# Residue replacements in an antibody Fv directed at a Clp R domain-containing protein

The target was a Clp R domain-containing protein from Kitasatospora: MTEHTLAPTDGPDALDDLLDAARAGTVERGHNEVATGHLLLALHGQVPGVAPGALAEAVGRSLAAHTWSRFPVPAGEFPPLSRYAGEVHQRLADGGPGPLAARLPPAVLECEPSGPGRLALHALGLTTRRAHRELVSAAAGRVSAPAGRRAGARRGRSRPAW

The starting Fv, numbered sequentially along its heavy (HC) and light (LC) chains, was: VH: QVQLQESGPGLVKPSQTLSLTCTVSAYSITGIIYWNWIRQHPGKGLEWIGYISNSGSTNYNPSLKSRVTISRDTSKNQFSLKLSSVTAADTAVYYCARKKYLSGFGSWGQGTTLTVSS VL: DIQMTQSPSSLSASVGDRVTITCRASQNINSHLAWYQQKPGKVPKPLIYSANLRSSGVPSRFSGSGSGTDFTLTISSLQPEDVATYFCHQYYSDSYTFGAGTKLELK

Folding the sequences together gives this model.
Amino acid sequence: MTEHTLAPTDGPDALDDLLDAARAGTVERGHNEVATGHLLLALHGQVPGVAPGALAEAVGRSLAAHTWSRFPVPAGEFPPLSRYAGEVHQRLADGGPGPLAARLPPAVLECEPSGPGRLALHALGLTTRRAHRELVSAAAGRVSAPAGRRAGARRGRSRPAW
Amino acid sequence: QVQLQESGPGLVKPSQTLSLTCTVSAYSITGIIYWNWIRQHPGKGLEWIGYISNSGSTNYNPSLKSRVTISRDTSKNQFSLKLSSVTAADTAVYYCARKKYLSGFGSWGQGTTLTVSS
Amino acid sequence: DIQMTQSPSSLSASVGDRVTITCRASQNINSHLAWYQQKPGKVPKPLIYSANLRSSGVPSRFSGSGSGTDFTLTISSLQPEDVATYFCHQYYSDSYTFGAGTKLELK
């Protein structure tokens, strides 16, 4: 059972879907670069060990406190990744066991010494050690009870538009 | 993981219409998806044919556009290519592929060979 | 149409070599460029998108750089499994175009 029930790795589209969602959220908020907080928001309903509403709120506060460049994104361009969001993206591209949403918090905590993603995760008690513990559990196909609010945020996932 | 599978006749006579279908596995997504046809001639590079989006909009390679129609059947999770008035120059491996707006082609079908021969 | 000029058309290199492949667009495409790897008899595999972002599962020895018209794919230390043809692809315009490809072989 264990080898047959190991959590699958994400497919080739998962990382570009994450980035696409994060860039959309960045544009919607009027921000001029994709920060680690935008990555977390794009997967907030899937991050193990944290209630979706609590994560979205914590990330919202950390992004509001973040110092943004004064220069807007040029017309016809998309917001670039911040340095640490780029490093997180490349870490996730390396792959590994477990779903992308479980791999994202440890990547943020390992790549970003301070910033909006780290601050949000720490505000929710998701330390580097705990984030790795959640990843190991998710890779084995187990799901921890989320911290924070008991009622989870509704996730808008749907079938393909077909 | 999304999966794409091409199907079609394999052999078509000159002047006829090629008809190919791509069947897409169901999965959860967000945003706009572009469902593409791409071909590769023997021993050569890749040529984009066109797309249909999940909102129904289409766009075609200008060099092929007078002969190309791409359509979808949402009830069957399929999209199709029709290429009219084929010649030997249309002999190629035909791929269907998924694309998001700001990324490349992330998922590809296995490809299906079309031969145009008398 | 935006033409994509790829160079070299072919090259040979030894395991461990640093390999560089270039792609030039006939007009500015910002960072809307992807790279693909295609092994003989196989479908193309995505490597890089947005000029410099590795697709999932792509080894870190692959990197992309550039913006505007000049783009580079680099393999920092060539491995035997990297023998393939490499294509660039622009998606800045709604008329997508590919480079002609670079065939990479082992010495």

All structures and binding effects described here were predicted by computation, and none was measured in the laboratory.

## The HC CDR3 loop and the CDR1 loops

With the replacement of HC Ser103 to Asp in place, predicted binding was far weaker than for the parent sequence. Serine had rested against target Asp16, whereas the variant could not be placed reliably. Repulsion from this acidic stretch of the target was a plausible cause.

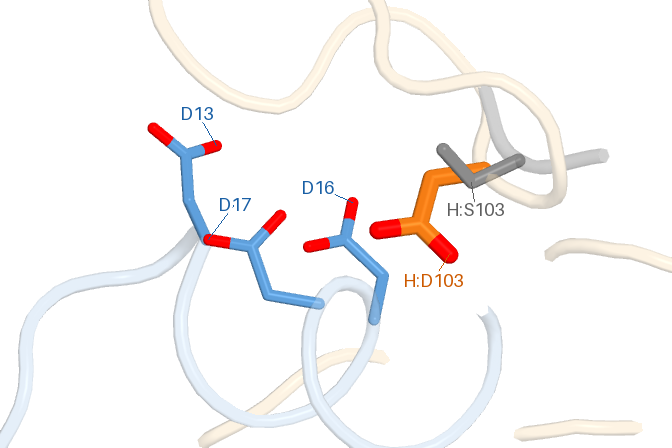
HC Ser103 (gray) to Asp (orange), laid onto the earlier pose, with target Asp13, Asp16 and Asp17 (blue). In every panel, a dashed line is a polar contact in that particular model; the text follows the consensus of the predictions, so the two can differ.

The binder carrying HC Leu102 to Phe was predicted to outperform the parent sequence, and succeeded it. Phenylalanine kept leucine's packing against target Arg23 and Phe78 and added packing and a backbone hydrogen bond with target Asp20. Its broad ring probably filled this surface more completely.

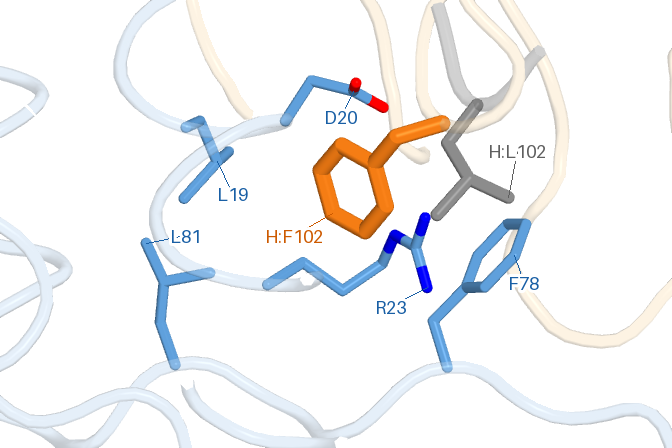
HC Leu102 to Phe, with target Asp20, Arg23 and Phe78.

The third round combined HC Thr30 to Gly with LC Asn30 to Tyr, and the variant bound more tightly in the model. LC Tyr30 exchanged asparagine's hydrogen bond to target Glu77 for one to the backbone of target Ala75, and lay along target residues 75 to 77. HC position 30 made no lasting contact in either form. The pose also shifted, and neither replacement could be credited alone. Both were carried forward.

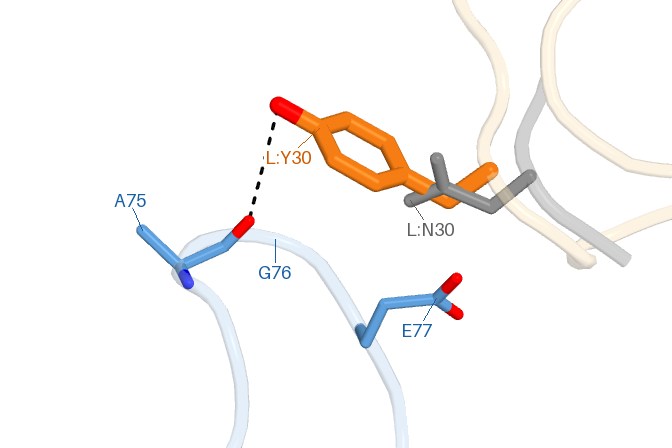
LC Asn30 to Tyr, with target Ala75, Gly76 and Glu77.

The computed affinity of the HC Phe102 to Glu variant came out far behind that of the parent sequence. The ring had contacted target Asp20, Arg23, Ala24 and Phe78, and glutamate yielded no dependable pose. A carboxylate presumably suited neither the nonpolar surface nor the nearby aspartate.

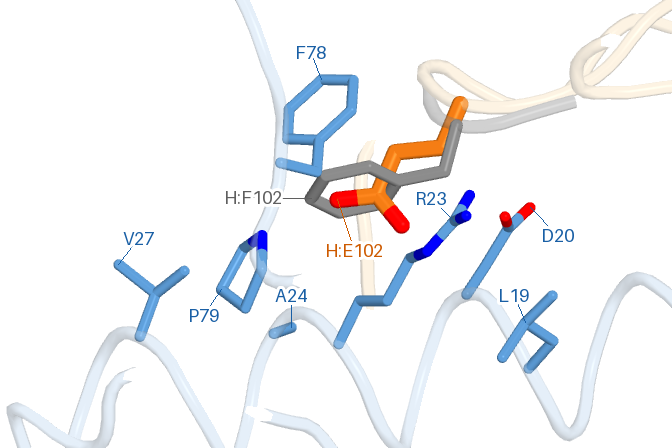
HC Phe102 to Glu, with target Asp20, Arg23, Ala24 and Phe78.

Reverting HC Phe102 to Leu was predicted to be highly detrimental, and likewise left the pose uncertain. Since leucine is also nonpolar, hydrophobicity alone seemed insufficient to replace the ring's fit between the target helix and target Phe78.

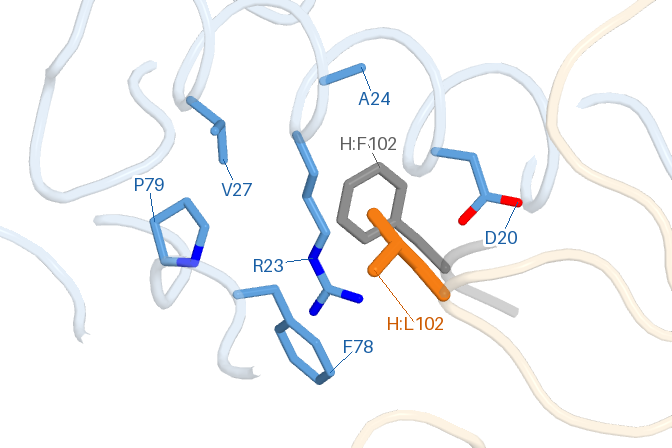
HC Phe102 to Leu, with target Arg23, Ala24, Val27 and Phe78.

With HC Tyr101 to Phe in place, modelled binding was about the same, and the parent sequence was retained. The backbone hydrogen bond to target Asp20 and the packing against target Phe78 both survived, suggesting that the hydroxyl contributed little. New contacts near the target's N-terminus brought no evident benefit.

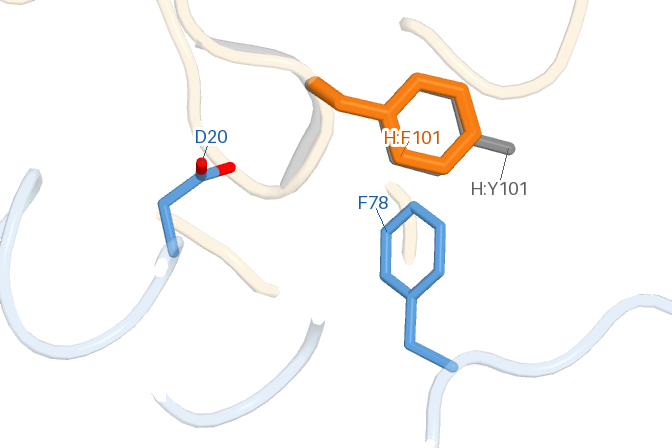
HC Tyr101 to Phe, with target Asp20 and Phe78.

The binder carrying LC His32 to Tyr greatly underperformed the parent sequence in predicted binding. Histidine had hydrogen-bonded to the backbone of target Gly76 and leaned against target Phe78, whereas tyrosine only grazed the loop. LC Ser31 also lost its hydrogen bond to target Glu77. The larger ring may not have fitted here.

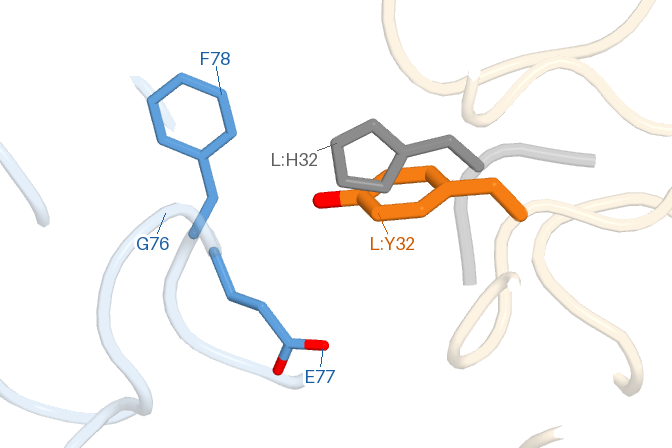
LC His32 to Tyr, with target Gly76, Glu77 and Phe78.

## The acidic helix and the LC CDR2 region

Compared with the parent sequence, the HC Gly104 to Arg variant was predicted to bind more tightly, and became the new parent. Glycine had made no persistent contact, while arginine formed a salt bridge with target Asp16. The long, positive side chain apparently complemented the acidic helix, although several contacts elsewhere also changed.

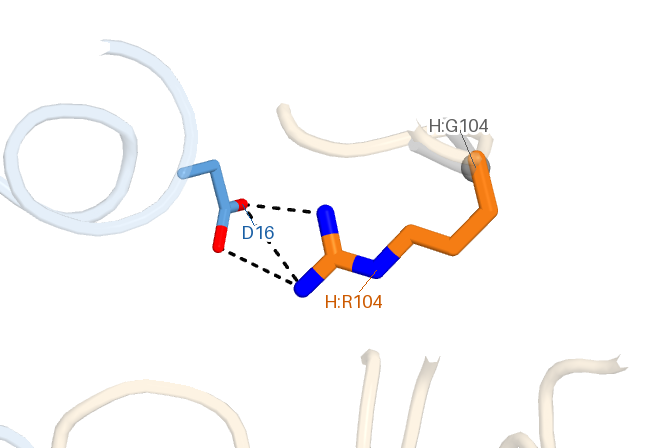
HC Gly104 to Arg, with target Asp16.

When LC Tyr49 to Arg was paired with LC Leu53 to Asp, computed affinity came out far behind. Tyrosine had packed against target Leu19 and His89, hydrogen-bonding to the latter, and leucine had touched target Leu81 and His89. No reliable pose remained. Charges were probably ill suited to this largely nonpolar patch, but the two effects could not be separated.

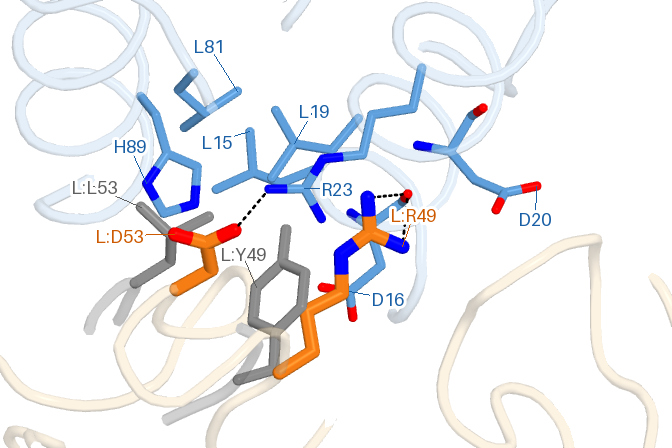
LC Tyr49 to Arg and LC Leu53 to Asp, with target Leu19, Leu81 and His89.

LC Arg54 to Glu was predicted to be strongly detrimental to binding. Arginine had made a salt bridge with target Asp94 and a backbone hydrogen bond to target Gln90. The variant had no well-defined placement, plausibly because charge reversal turned attraction into repulsion.

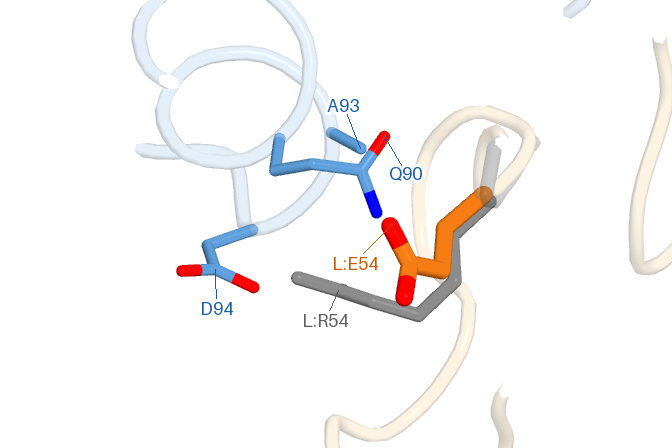
LC Arg54 to Glu, laid onto the earlier pose, with target Gln90, Ala93 and Asp94.

With HC Lys100 to Arg and HC Tyr101 to Lys in place, expected binding was about the same, and neither was kept. Arginine preserved the salt bridge to target Asp20 and added one to target Asp17, while HC position 101 retained its backbone hydrogen bond. The contacts did not explain why the extra bridge brought no net gain.

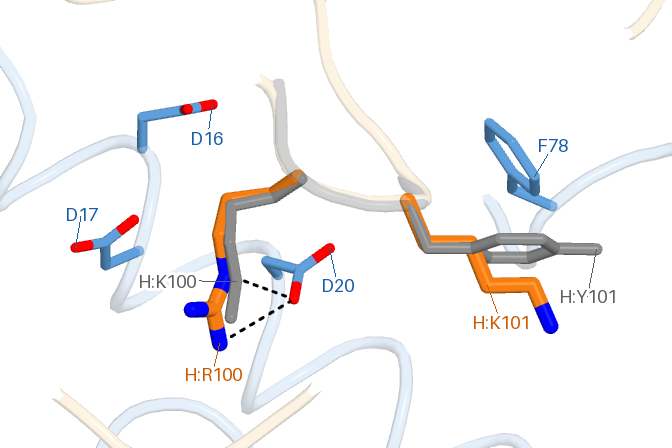
HC Lys100 to Arg and HC Tyr101 to Lys, with target Asp17, Asp20 and Phe78.

## The CDR2 loops and adjoining framework

The binder carrying HC Ser55 to Asp roughly matched the parent sequence in predicted binding, and was not adopted. Neither residue engaged the target consistently, so the new charge probably lay too far away to matter.

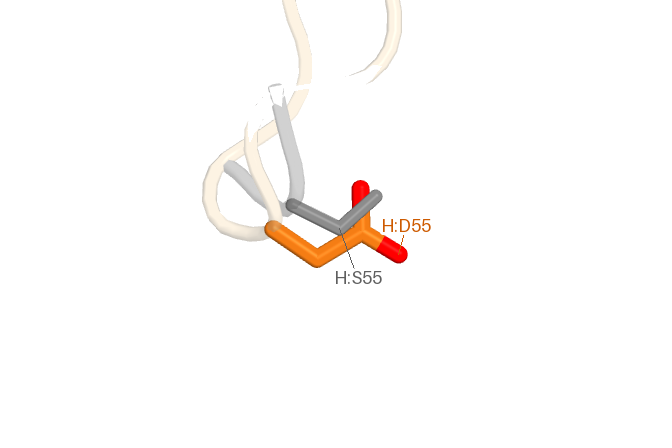
HC Ser55 to Asp, with no target residue near enough to be drawn.

The next round joined LC Tyr49 to Val with LC Ser56 to Val, and the variant bound more weakly in the model. In a shifted pose, LC Val49 lost target His89 and scarcely reached target Leu19, while LC Val56 packed against target Leu15, which serine had only brushed. Losing the tyrosine may have outweighed that gain, though neither replacement was tested alone.

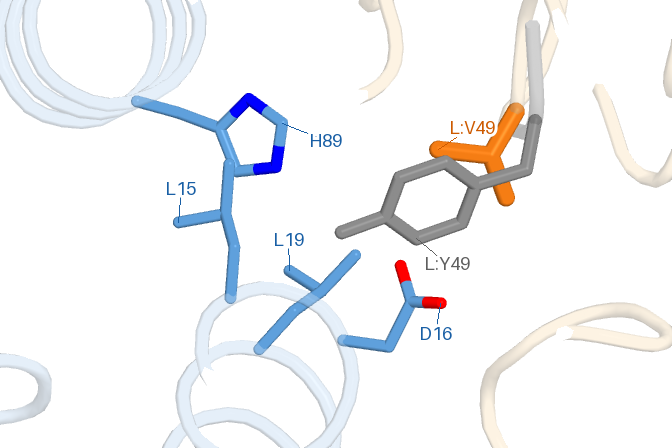
LC Tyr49 to Val, with target Leu15, Leu19 and His89.

## The loops around target Asp20 and Phe78

The predicted affinity of the HC Ser103 to Lys variant came out far behind that of the parent sequence. Serine had lightly touched target Asp16 and Asp20. Lysine packed against both and formed a salt bridge with target Asp17, but target Asp20 lost its bonds to HC Lys100 and HC Tyr101. Since aspartate had also fared badly, the position seemed to prefer a small, neutral residue.

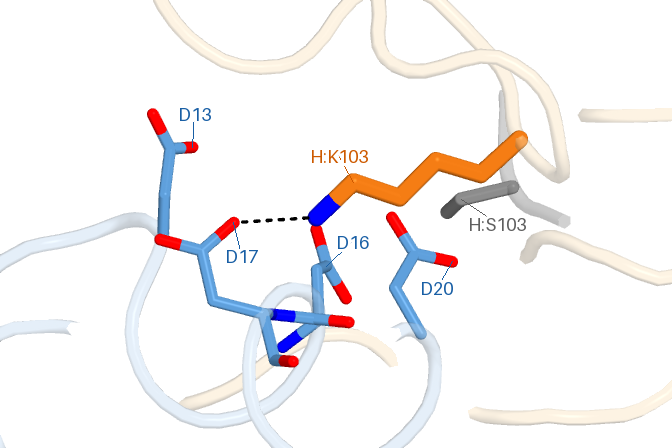
HC Ser103 to Lys, with target Asp13, Asp16, Asp17 and Asp20.

Together, HC Phe102 to Leu and LC His32 to Asn were predicted to be highly detrimental. Leucine touched target Glu77 and Phe78 but lost the ring's contacts with target Asp20, Arg23, Ala24 and Val27. Asparagine gave up histidine's packing against target Phe78. The damage resembled that of the earlier leucine reversion, leaving asparagine's share unknown.

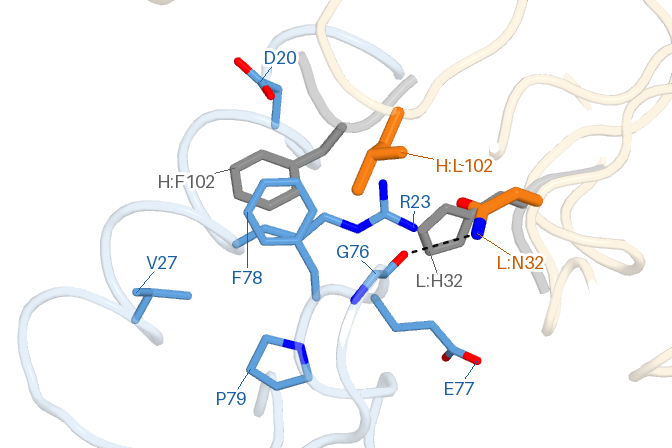
HC Phe102 to Leu and LC His32 to Asn, with target Asp20, Arg23, Glu77 and Phe78.

With HC Tyr101 to Lys alone in place, computed binding was about the same, and the parent sequence stood. The hydrogen bond to target Asp20 again persisted, as might be expected of a bond made by the backbone.

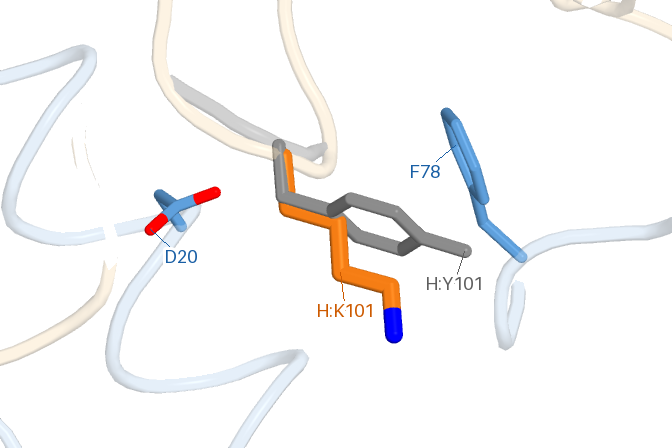
HC Tyr101 to Lys, with target Asp20 and Phe78.

The binder carrying HC Phe102 to Leu and LC Tyr30 to Leu fell far short of the parent sequence in predicted binding. LC Leu30 still packed against target Glu77, but HC Leu102 kept only target Phe78. Lost helix contacts were again a likely cause, although a cost from the LC replacement could not be excluded.

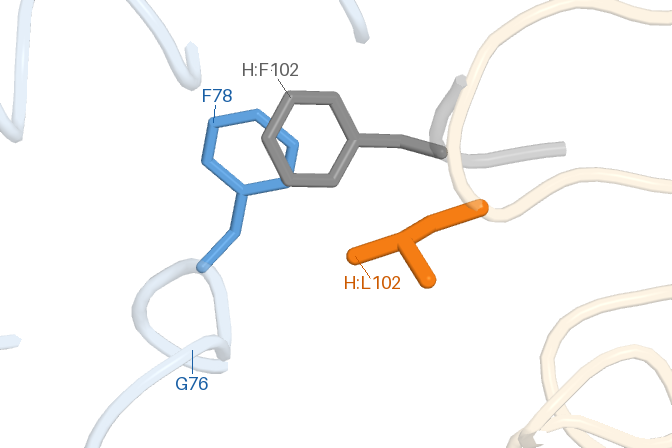
HC Phe102 to Leu, with the old binder laid onto the new pose beside target Gly76 and Phe78.

## The interface as a whole

The best design carried HC Thr30 to Gly, HC Leu102 to Phe, HC Gly104 to Arg and LC Asn30 to Tyr. Its interface was confidently modelled, and it was predicted to bind far better than the starting Fv.

Its sequence was: VH: QVQLQESGPGLVKPSQTLSLTCTVSAYSIGGIIYWNWIRQHPGKGLEWIGYISNSGSTNYNPSLKSRVTISRDTSKNQFSLKLSSVTAADTAVYYCARKKYFSRFGSWGQGTTLTVSS VL: DIQMTQSPSSLSASVGDRVTITCRASQNIYSHLAWYQQKPGKVPKPLIYSANLRSSGVPSRFSGSGSGTDFTLTISSLQPEDVATYFCHQYYSDSYTFGAGTKLELK

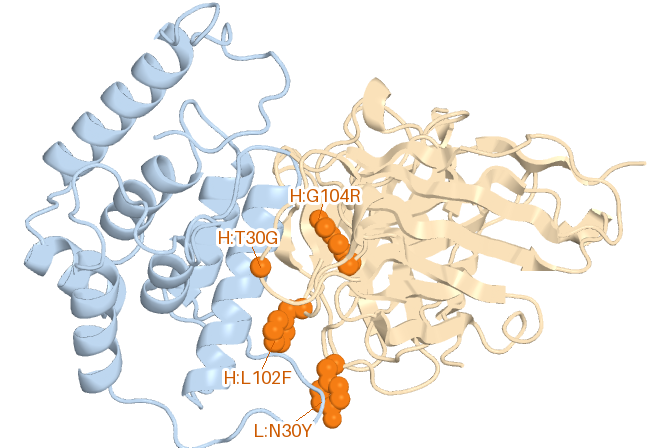
The final complex, with the target pale blue, the binder pale orange and side chains that differ from the start as orange spheres.

The predictions favored phenylalanine at HC position 102, spanning the target's acidic helix and target Phe78. Around it, positive side chains at HC positions 98, 100 and 104 paired with target Asp13, Asp16, Asp17 and Asp20. HC position 103 did best as a small, neutral serine, whereas HC position 101, which bonded through its backbone, tolerated aromatic or basic residues.

On the LC, the predictions favored keeping His32 against target Phe78, aromatic Tyr49 and nonpolar Leu53 around target His89, and Arg54 opposite target Asp94. LC Tyr30 was supported as part of a pair with HC Gly30. They argued against acidic residues facing the target's aspartates, charges on its nonpolar patch, leucine at HC position 102, and bulkier residues at HC position 103 or LC position 32.